# Mutating a minibinder against a PglD N-terminal domain-containing protein

The target is a PglD N-terminal domain-containing protein from Alteromonadaceae.

Target sequence: MINKLIIIGASGHGKVAADCAQASRRFSDIHFLDQAYPQQKHNAHWEVVGHADDVANYIASDTLFFVAIGNNAIRARVSAELHALHCSFATLIHPSAQVSKHSEVGVGSLICANATVNIASKIGQGSIINTASSVDHDCEIGDFVHIAPGSHLAGNVTVDEQSFIGIGSAIIQGCIVGHHSVVGAGSTVLSNIAPHTVVAGSPAKKINNNN

Starting binder sequence: LNLYRVLARLVQGIGKQEVGSEEFDNQMEILIRLLRDNPQLIEPIKEVAREYLTGEQYKFIENV

Computed backbone of the complex, before any changes:
């Protein structure tokens, strides 16, 4: 039985999610709900069929939901609200991604084109392993984490919940990125990062708290 | 998400369905479940339902 997909969020990231879902050939219909409805009725060639507040009207046994919101905290909040409504979630993995059979990918996550998830790694719920990024062996990626495009994590790296690894960053083996932290674009992480911390640079150094 | 608005829109959608249809049964079951999970919303949503549901439809939630 082929499912229908409702994507919450009709932005650029929504296009990435819809394109991934379409490439998988697992859905008979792909539609959006967005707060800009009815002013926005399309996101590329996919229809926006309702406002985000219409979500309960789309709950059915053949329908899966995906939250296409880039901001980690907002994606987590919306996901929790959909869980409370008893929505079933899709996990989206692009056909060109290389995901080990010995890894785990949590429900509601997106693994984008040319991304790699190696053996024994665990990806939490609602996380984004973005275009051409790599998560090597024995990594622990938390819930609602975003590994931005072209970032590369070595083995035994931990990225705790709701942290953001900025585009093109590298993290050496064994490092722990504490929860709710930000690694700025193009950074090289050579040591552990405390929770609620913004780092940047090569080598990455604390530049601010992440409140 | 504003759960009141979500439930209010669900009620409006139910109002467009015929009692006995699969869509009505599905949507009504969802509404009842969510009201039971959120008892603080029962009376506000019943007020919306009095406006948008027929008497036949309203019977399904009158005792929630």
């Amino acid at each position: 039985m082929i499912n229908k997909l409702i994507i919450i969020g009709a932005s650029g990231h929504g296009k990435v999610a819809a394109d991934c879902a379409q490439a998988s050939r697992r859905f008979s219909d792909i539609h959006f709900l967005d707060q800009a409805y009815p002013q926005q009725k399309h996101n590329a060639h996919w229809e926006v069929v309702g406002h985000a507040d219409d979500v309960a009207n789309y709950i059915a046994s053949d329908t899966l939901f995906f939250v296409a919101i880039g901001n980690n905290a907002i994606r987590a909040r919306v996901s929790a609200e959909l869980h409370a409504l008893h929505c079933s979630f899709a996990t989206l993995i692009h056909p060109s991604a290389q995901v080990s059979k010995h890894s785990e990918v949590g429900v509601g996550s997106l693994i984008c084109a040319n991304a790699t998830v190696n053996i024994a790694s665990k990806i939490g719920q609602g996380s984004i392993i973005n275009t051409a990024s790599s998560v090597d062996h024995d990594c622990e990626i938390g819930d609602f984490v975003h590994i931005a495009p072209g970032s590369h994590l070595a083995g035994n790296v931990t990225v705790d919940e709701q942290s953001f690894i900025g585009i093109g960053s590298a993290i050496i083996q064994g490092c722990i990125v504490g929860h709710h932290s930000v690694v700025g674009a193009g950074s090289t992480v050579l040591s552990n990062i405390a929770p609620h911390t913004v780092v940047a640079g090569s080598p990455a150094k604390k530049i601010n708290n992440n409140n | 998400l504003n759960l009141y608005r979500v439930l209010a829109r669900l009620v409006q959608g139910i109002g467009k369905q015929e009692v006995g249809s699969e869509e009505f049964d599905n949507q009504m079951e969802i509404l009842i479940r969510l009201l039971r999970d959120n008892p603080q919303l029962i009376e506000p949503i019943k007020e919306v339902a009095r406006e948008y549901l027929t008497g036949e439809q309203y019977k399904f939630i009158e005792n929630v």

All structures and binding effects described here are computed predictions, and none has been measured.

## 1. Asp25→Lys

What does reversing a charge on the binder's second helix, with Asp25→Lys, do?

Result: Predicted binding is about the same. Neither side chain makes lasting contact with the target, which probably explains the indifference. The starting design remains the incumbent, the best so far.

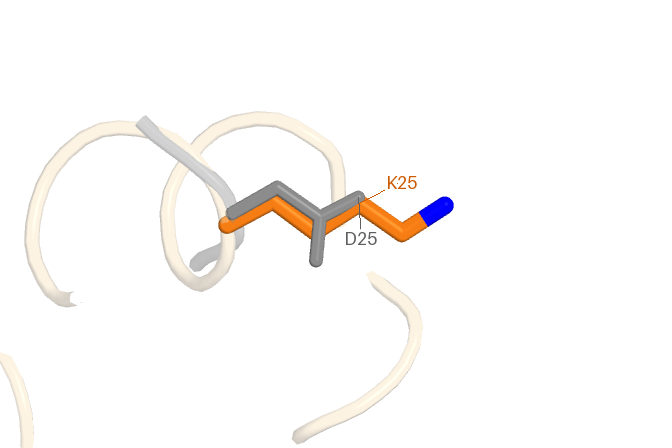
Asp25→Lys, with the old side chain gray and the new one orange; target residues, blue in other close-ups, are too distant to appear. Throughout, dashed lines are the polar contacts of just the one model drawn; the text goes by what most predictions agree on, which may be fewer bonds.

## 2. Arg9→Tyr and Arg33→Gln

What if each of the first two helices gives up an arginine, through Arg9→Tyr and Arg33→Gln?

Result: This variant is predicted to bind far worse. In the incumbent, Arg9 forms a salt bridge with target Asp54, and Arg33 rests against target His86. The variant cannot be placed reliably on the target, and this comparison cannot apportion the loss between the mutations.

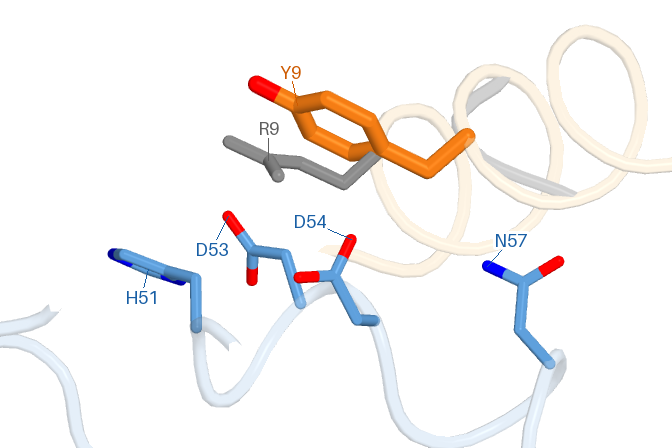
Arg9→Tyr, overlaid on the incumbent's pose, with target His51, Asp53, Asp54 and Asn57.

## 3. Leu34→Ile

Does moving a side-chain branch matter, as Leu34→Ile does on the second helix?

Result: By the model, the variant is less likely to bind. Leu34 makes a hydrophobic contact with target Leu85. Isoleucine branches nearer the backbone and may fit that spot less well, though its placement is uncertain.

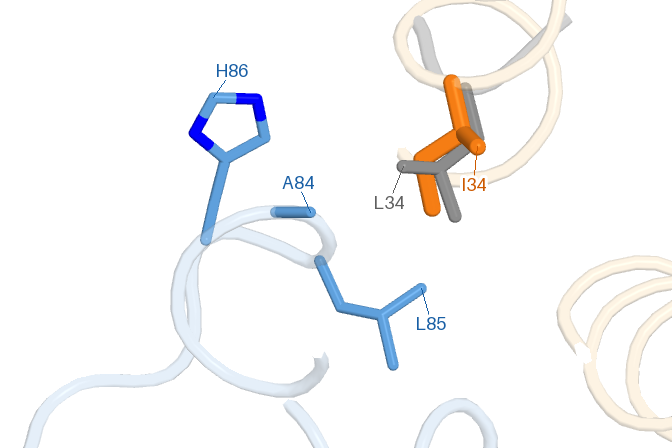
Leu34→Ile beside target Ala84, Leu85 and His86.

## 4. Arg9→Tyr

How does Arg9→Tyr fare alone?

Result: It is predicted to bind far worse, even with Arg33 intact. Arg9 lies along target His51, Asp53 and Asp54, pairs its charge with Asp54, and has a backbone hydrogen bond with Asn57. No dependable pose emerges for tyrosine, whose neutral ring presumably cannot replace a positive charge on this acidic patch.

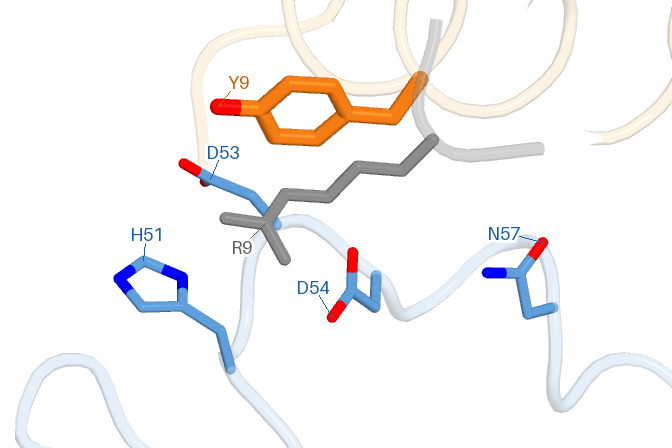
Arg9→Tyr with target His51, Asp53, Asp54 and Asn57.

## 5. Ile30→Val

What happens when Ile30→Val trims a carbon from a side chain on the second helix?

Result: The variant is predicted to bind far better and becomes the incumbent. Val30 touches target Ile59 just as isoleucine does, while binder Gln27 gains a hydrogen bond to the backbone of target Asn57. The smaller side chain may let the helix settle more favorably against the target.

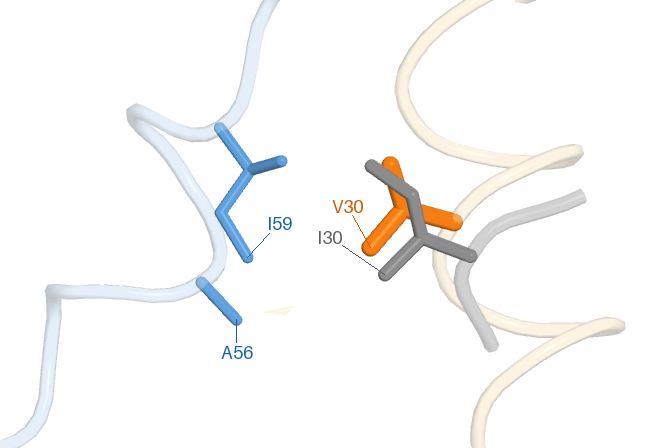
Ile30→Val near target Ala56 and Ile59.

## 6. Gln27→His

With Val30 in place, what comes of Gln27→His, one helical turn away?

Result: Predicted binding is worse. His27 keeps the hydrogen bond to the backbone of target Asn57 and also leans against that residue, so the contacts do not explain the decline.

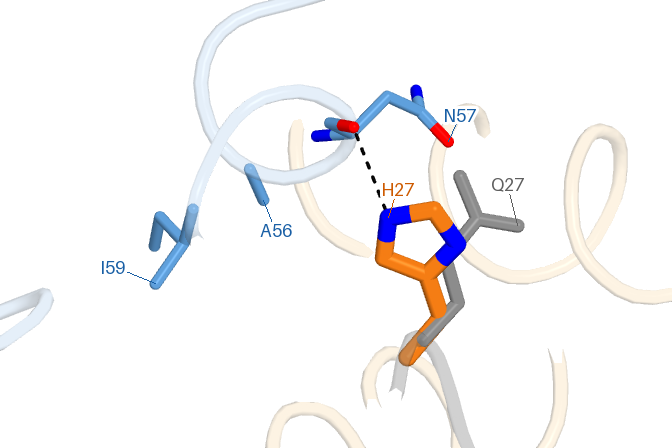
Gln27→His with target Ala56, Asn57 and Ile59.

## 7. Leu1→Tyr

How does an aromatic ring, from Leu1→Tyr, affect the binder's N-terminal loop?

Result: The model makes this variant less likely to bind. Leu1 nestles against target Ala52 and Glu81, with a backbone hydrogen bond to the latter. Tyr1 only grazes Glu81, suggesting that a rigid ring fits poorly here.

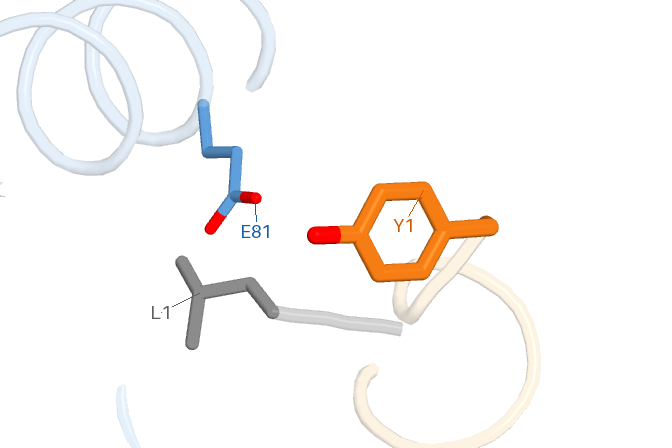
Leu1→Tyr near target Glu81, with the incumbent overlaid on the variant's pose.

## 8. Gln27→Val

What if Gln27→Val puts a short hydrophobic side chain on the second helix?

Result: Binding is predicted to be far worse, and the pose is unresolved. Valine's side chain cannot donate a hydrogen bond to the backbone of target Asn57 as glutamine's can, a plausible reason for the loss.

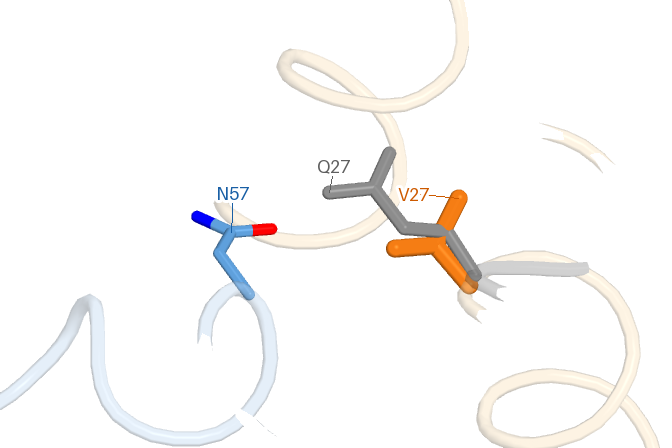
Gln27→Val beside target Asn57.

## 9. Arg9→Thr

How does a small polar residue serve on the first helix, with Arg9→Thr?

Result: This variant is far less likely to bind, by the model. Arg9 reaches across target His51 and Asp53 and forms a salt bridge with Asp54. Threonine yields no trustworthy pose, but like tyrosine it is uncharged, which again points to the salt bridge.

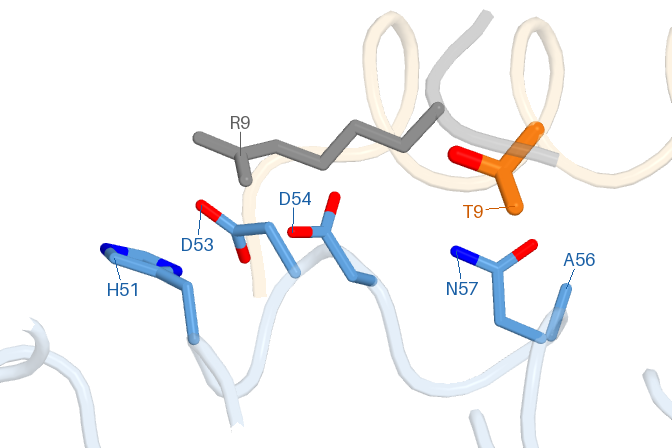
Arg9→Thr with target His51, Asp53, Asp54, Ala56 and Asn57.

## 10. Val6→Lys

What does Val6→Lys do by adding a positive charge to the first helix, near acidic target residues?

Result: The variant is predicted to bind far worse. Val6 sits among target Asp53, Val55, Ala56 and Leu85. Lys6 still touches Val55 and Leu85 and forms salt bridges with target Asp53 and Glu81.

Its neighbors change too. Binder Leu3 meets target Leu85, and Arg9 gains a salt bridge to Asp53 but no longer lies snugly against Asp54. Binder Leu1 loses its Ala52 contact and its backbone hydrogen bond with Glu81. The new salt bridges apparently cannot repay the cost of crowding a long, charged side chain into a partly hydrophobic site.

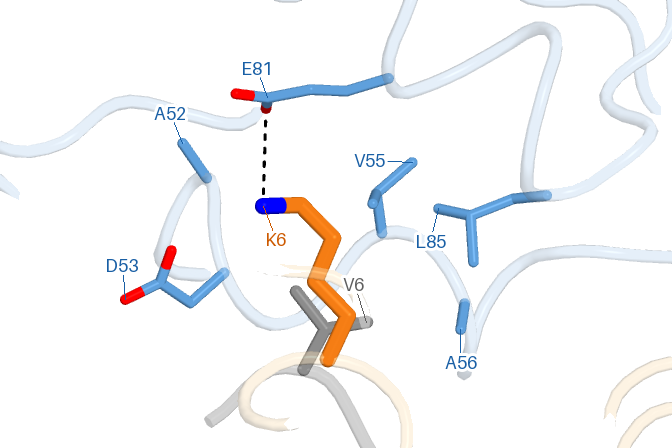
Val6→Lys among target Ala52, Asp53, Val55, Ala56, Glu81 and Leu85.

## 11. Val6→Lys and Leu10→Tyr

What if Val6→Lys comes with Leu10→Tyr, a turn along the same helix?

Result: The pair is predicted to bind far worse than the incumbent. Val6's hydrophobic contacts and Leu10's fit against target Ala56 and Asn57 give way to an uncertain pose. Since Val6→Lys is already costly alone, the tyrosine's own effect is unknown.

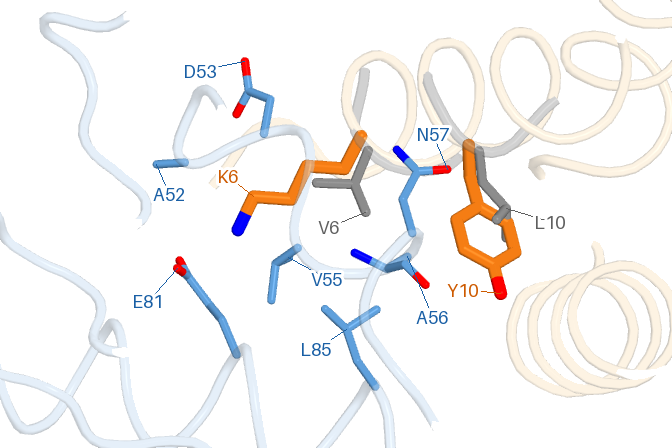
Val6→Lys and Leu10→Tyr, overlaid on the incumbent's pose, with target residues including Asp53, Ala56, Asn57 and Leu85.

## 12. Gln27→Lys

How does exchanging an amide for an amine, with Gln27→Lys, play out?

Result: By the model, the variant is more likely to bind, and it becomes the incumbent. Lys27 preserves the hydrogen bond to the backbone of target Asn57 and also bonds to its side chain. A long, flexible donor seems to suit this spot better than histidine's ring or valine's short hydrocarbon.

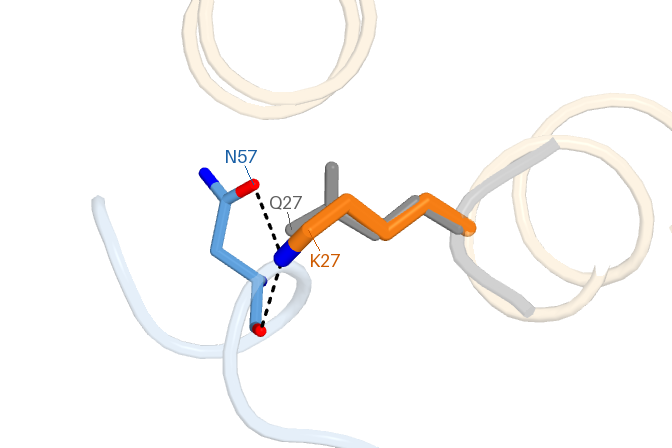
Gln27→Lys beside target Asn57.

## 13. Leu1→Lys and Arg9→Thr

What follows when Leu1→Lys adds a positive charge at the terminus and Arg9→Thr removes one from the first helix?

Result: Predicted binding is far worse. The incumbent holds target Ala52 and Glu81 through Leu1, and Asp54 through Arg9, whereas the variant has no reliable placement. Arg9→Thr could account for the loss, given variant 9, so Lys1 cannot be judged separately.

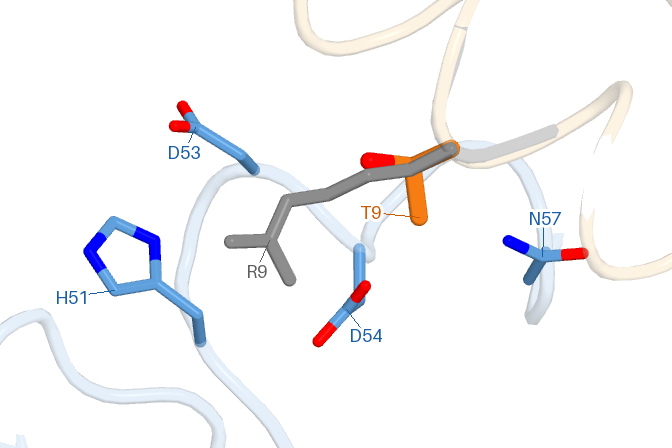
Arg9→Thr, overlaid on the incumbent's pose, with target His51, Asp53, Asp54 and Asn57.

## 14. Leu1→Met and Glu29→Arg

What about Leu1→Met in the terminal loop together with Glu29→Arg on the second helix?

Result: The variant is predicted to bind better, and both mutations pass into the incumbent. Met1 retains leucine's contact and backbone hydrogen bond with target Glu81 but touches Leu82 instead of Ala52, while binder Val6 loses contact with target Val55. Neither Glu29 nor Arg29 steadily engages the target. Methionine's flexibility or the more positive overall charge might help, but neither mutation is tested alone.

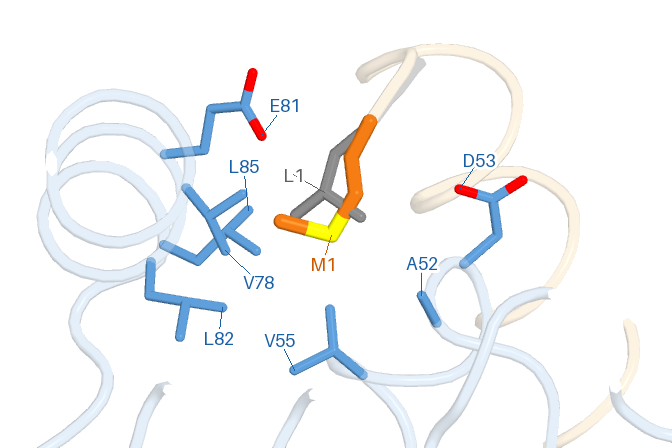
Leu1→Met with target residues including Ala52, Val55, Glu81 and Leu82.

## 15. Asn26→Arg

What does a longer, charged side chain do on the second helix, with Asn26→Arg?

Result: The variant is about as likely to bind, by the model, so the incumbent stays. Arg26 keeps asparagine's hydrogen bond to the backbone of target Ile59, bonds to the Asn57 backbone and touches Ala60. Binder Lys27 loses its own bond to that Asn57 backbone and rests against the residue instead. Binder Val6 regains target Val55, and Arg33 hydrogen-bonds to target His86. These gains and losses may offset each other.

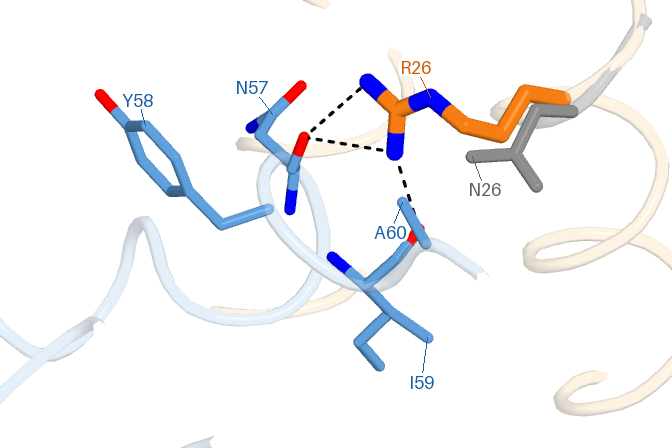
Asn26→Arg with target Asn57, Tyr58, Ile59 and Ala60.

## The best design and what the target wants

The best design is variant 14, carrying Leu1→Met, Gln27→Lys, Glu29→Arg and Ile30→Val. It is predicted to bind far better than the start, with a confidently modelled interface.

Final binder sequence: MNLYRVLARLVQGIGKQEVGSEEFDNKMRVLIRLLRDNPQLIEPIKEVAREYLTGEQYKFIENV

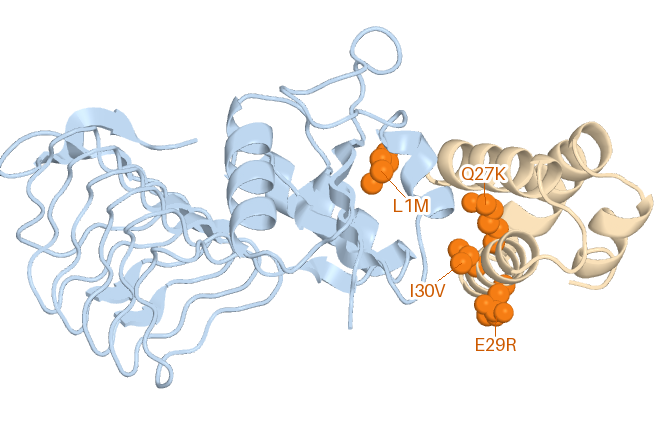
The final complex, with the target pale blue, the binder pale orange and side chains that differ from the start as orange spheres.

On the binder's first helix, the predictions favor arginine at position 9, facing target Asp54, and a compact hydrophobic residue at position 6, against target Leu85. Binder Arg5 pairs with target Asp53, and Leu10 covers target Ala56 and Asn57, though neither is varied alone. At position 1, methionine or leucine suits the surface around target Glu81.

On the second helix, they favor valine at position 30 against target Ile59, a flexible hydrogen-bond donor such as lysine at 27 for target Asn57, and leucine at 34 against target Leu85. Binder Asn26 bonds to the target backbone, where arginine does about as well, while Arg33 and Asp37 engage target His86.

The predictions argue against tyrosine or threonine at binder position 9, lysine at 6, tyrosine at 1, valine or histidine at 27, and isoleucine at 34. They favor side chains whose size and chemistry match their site, since added contacts alone do not ensure better predicted binding.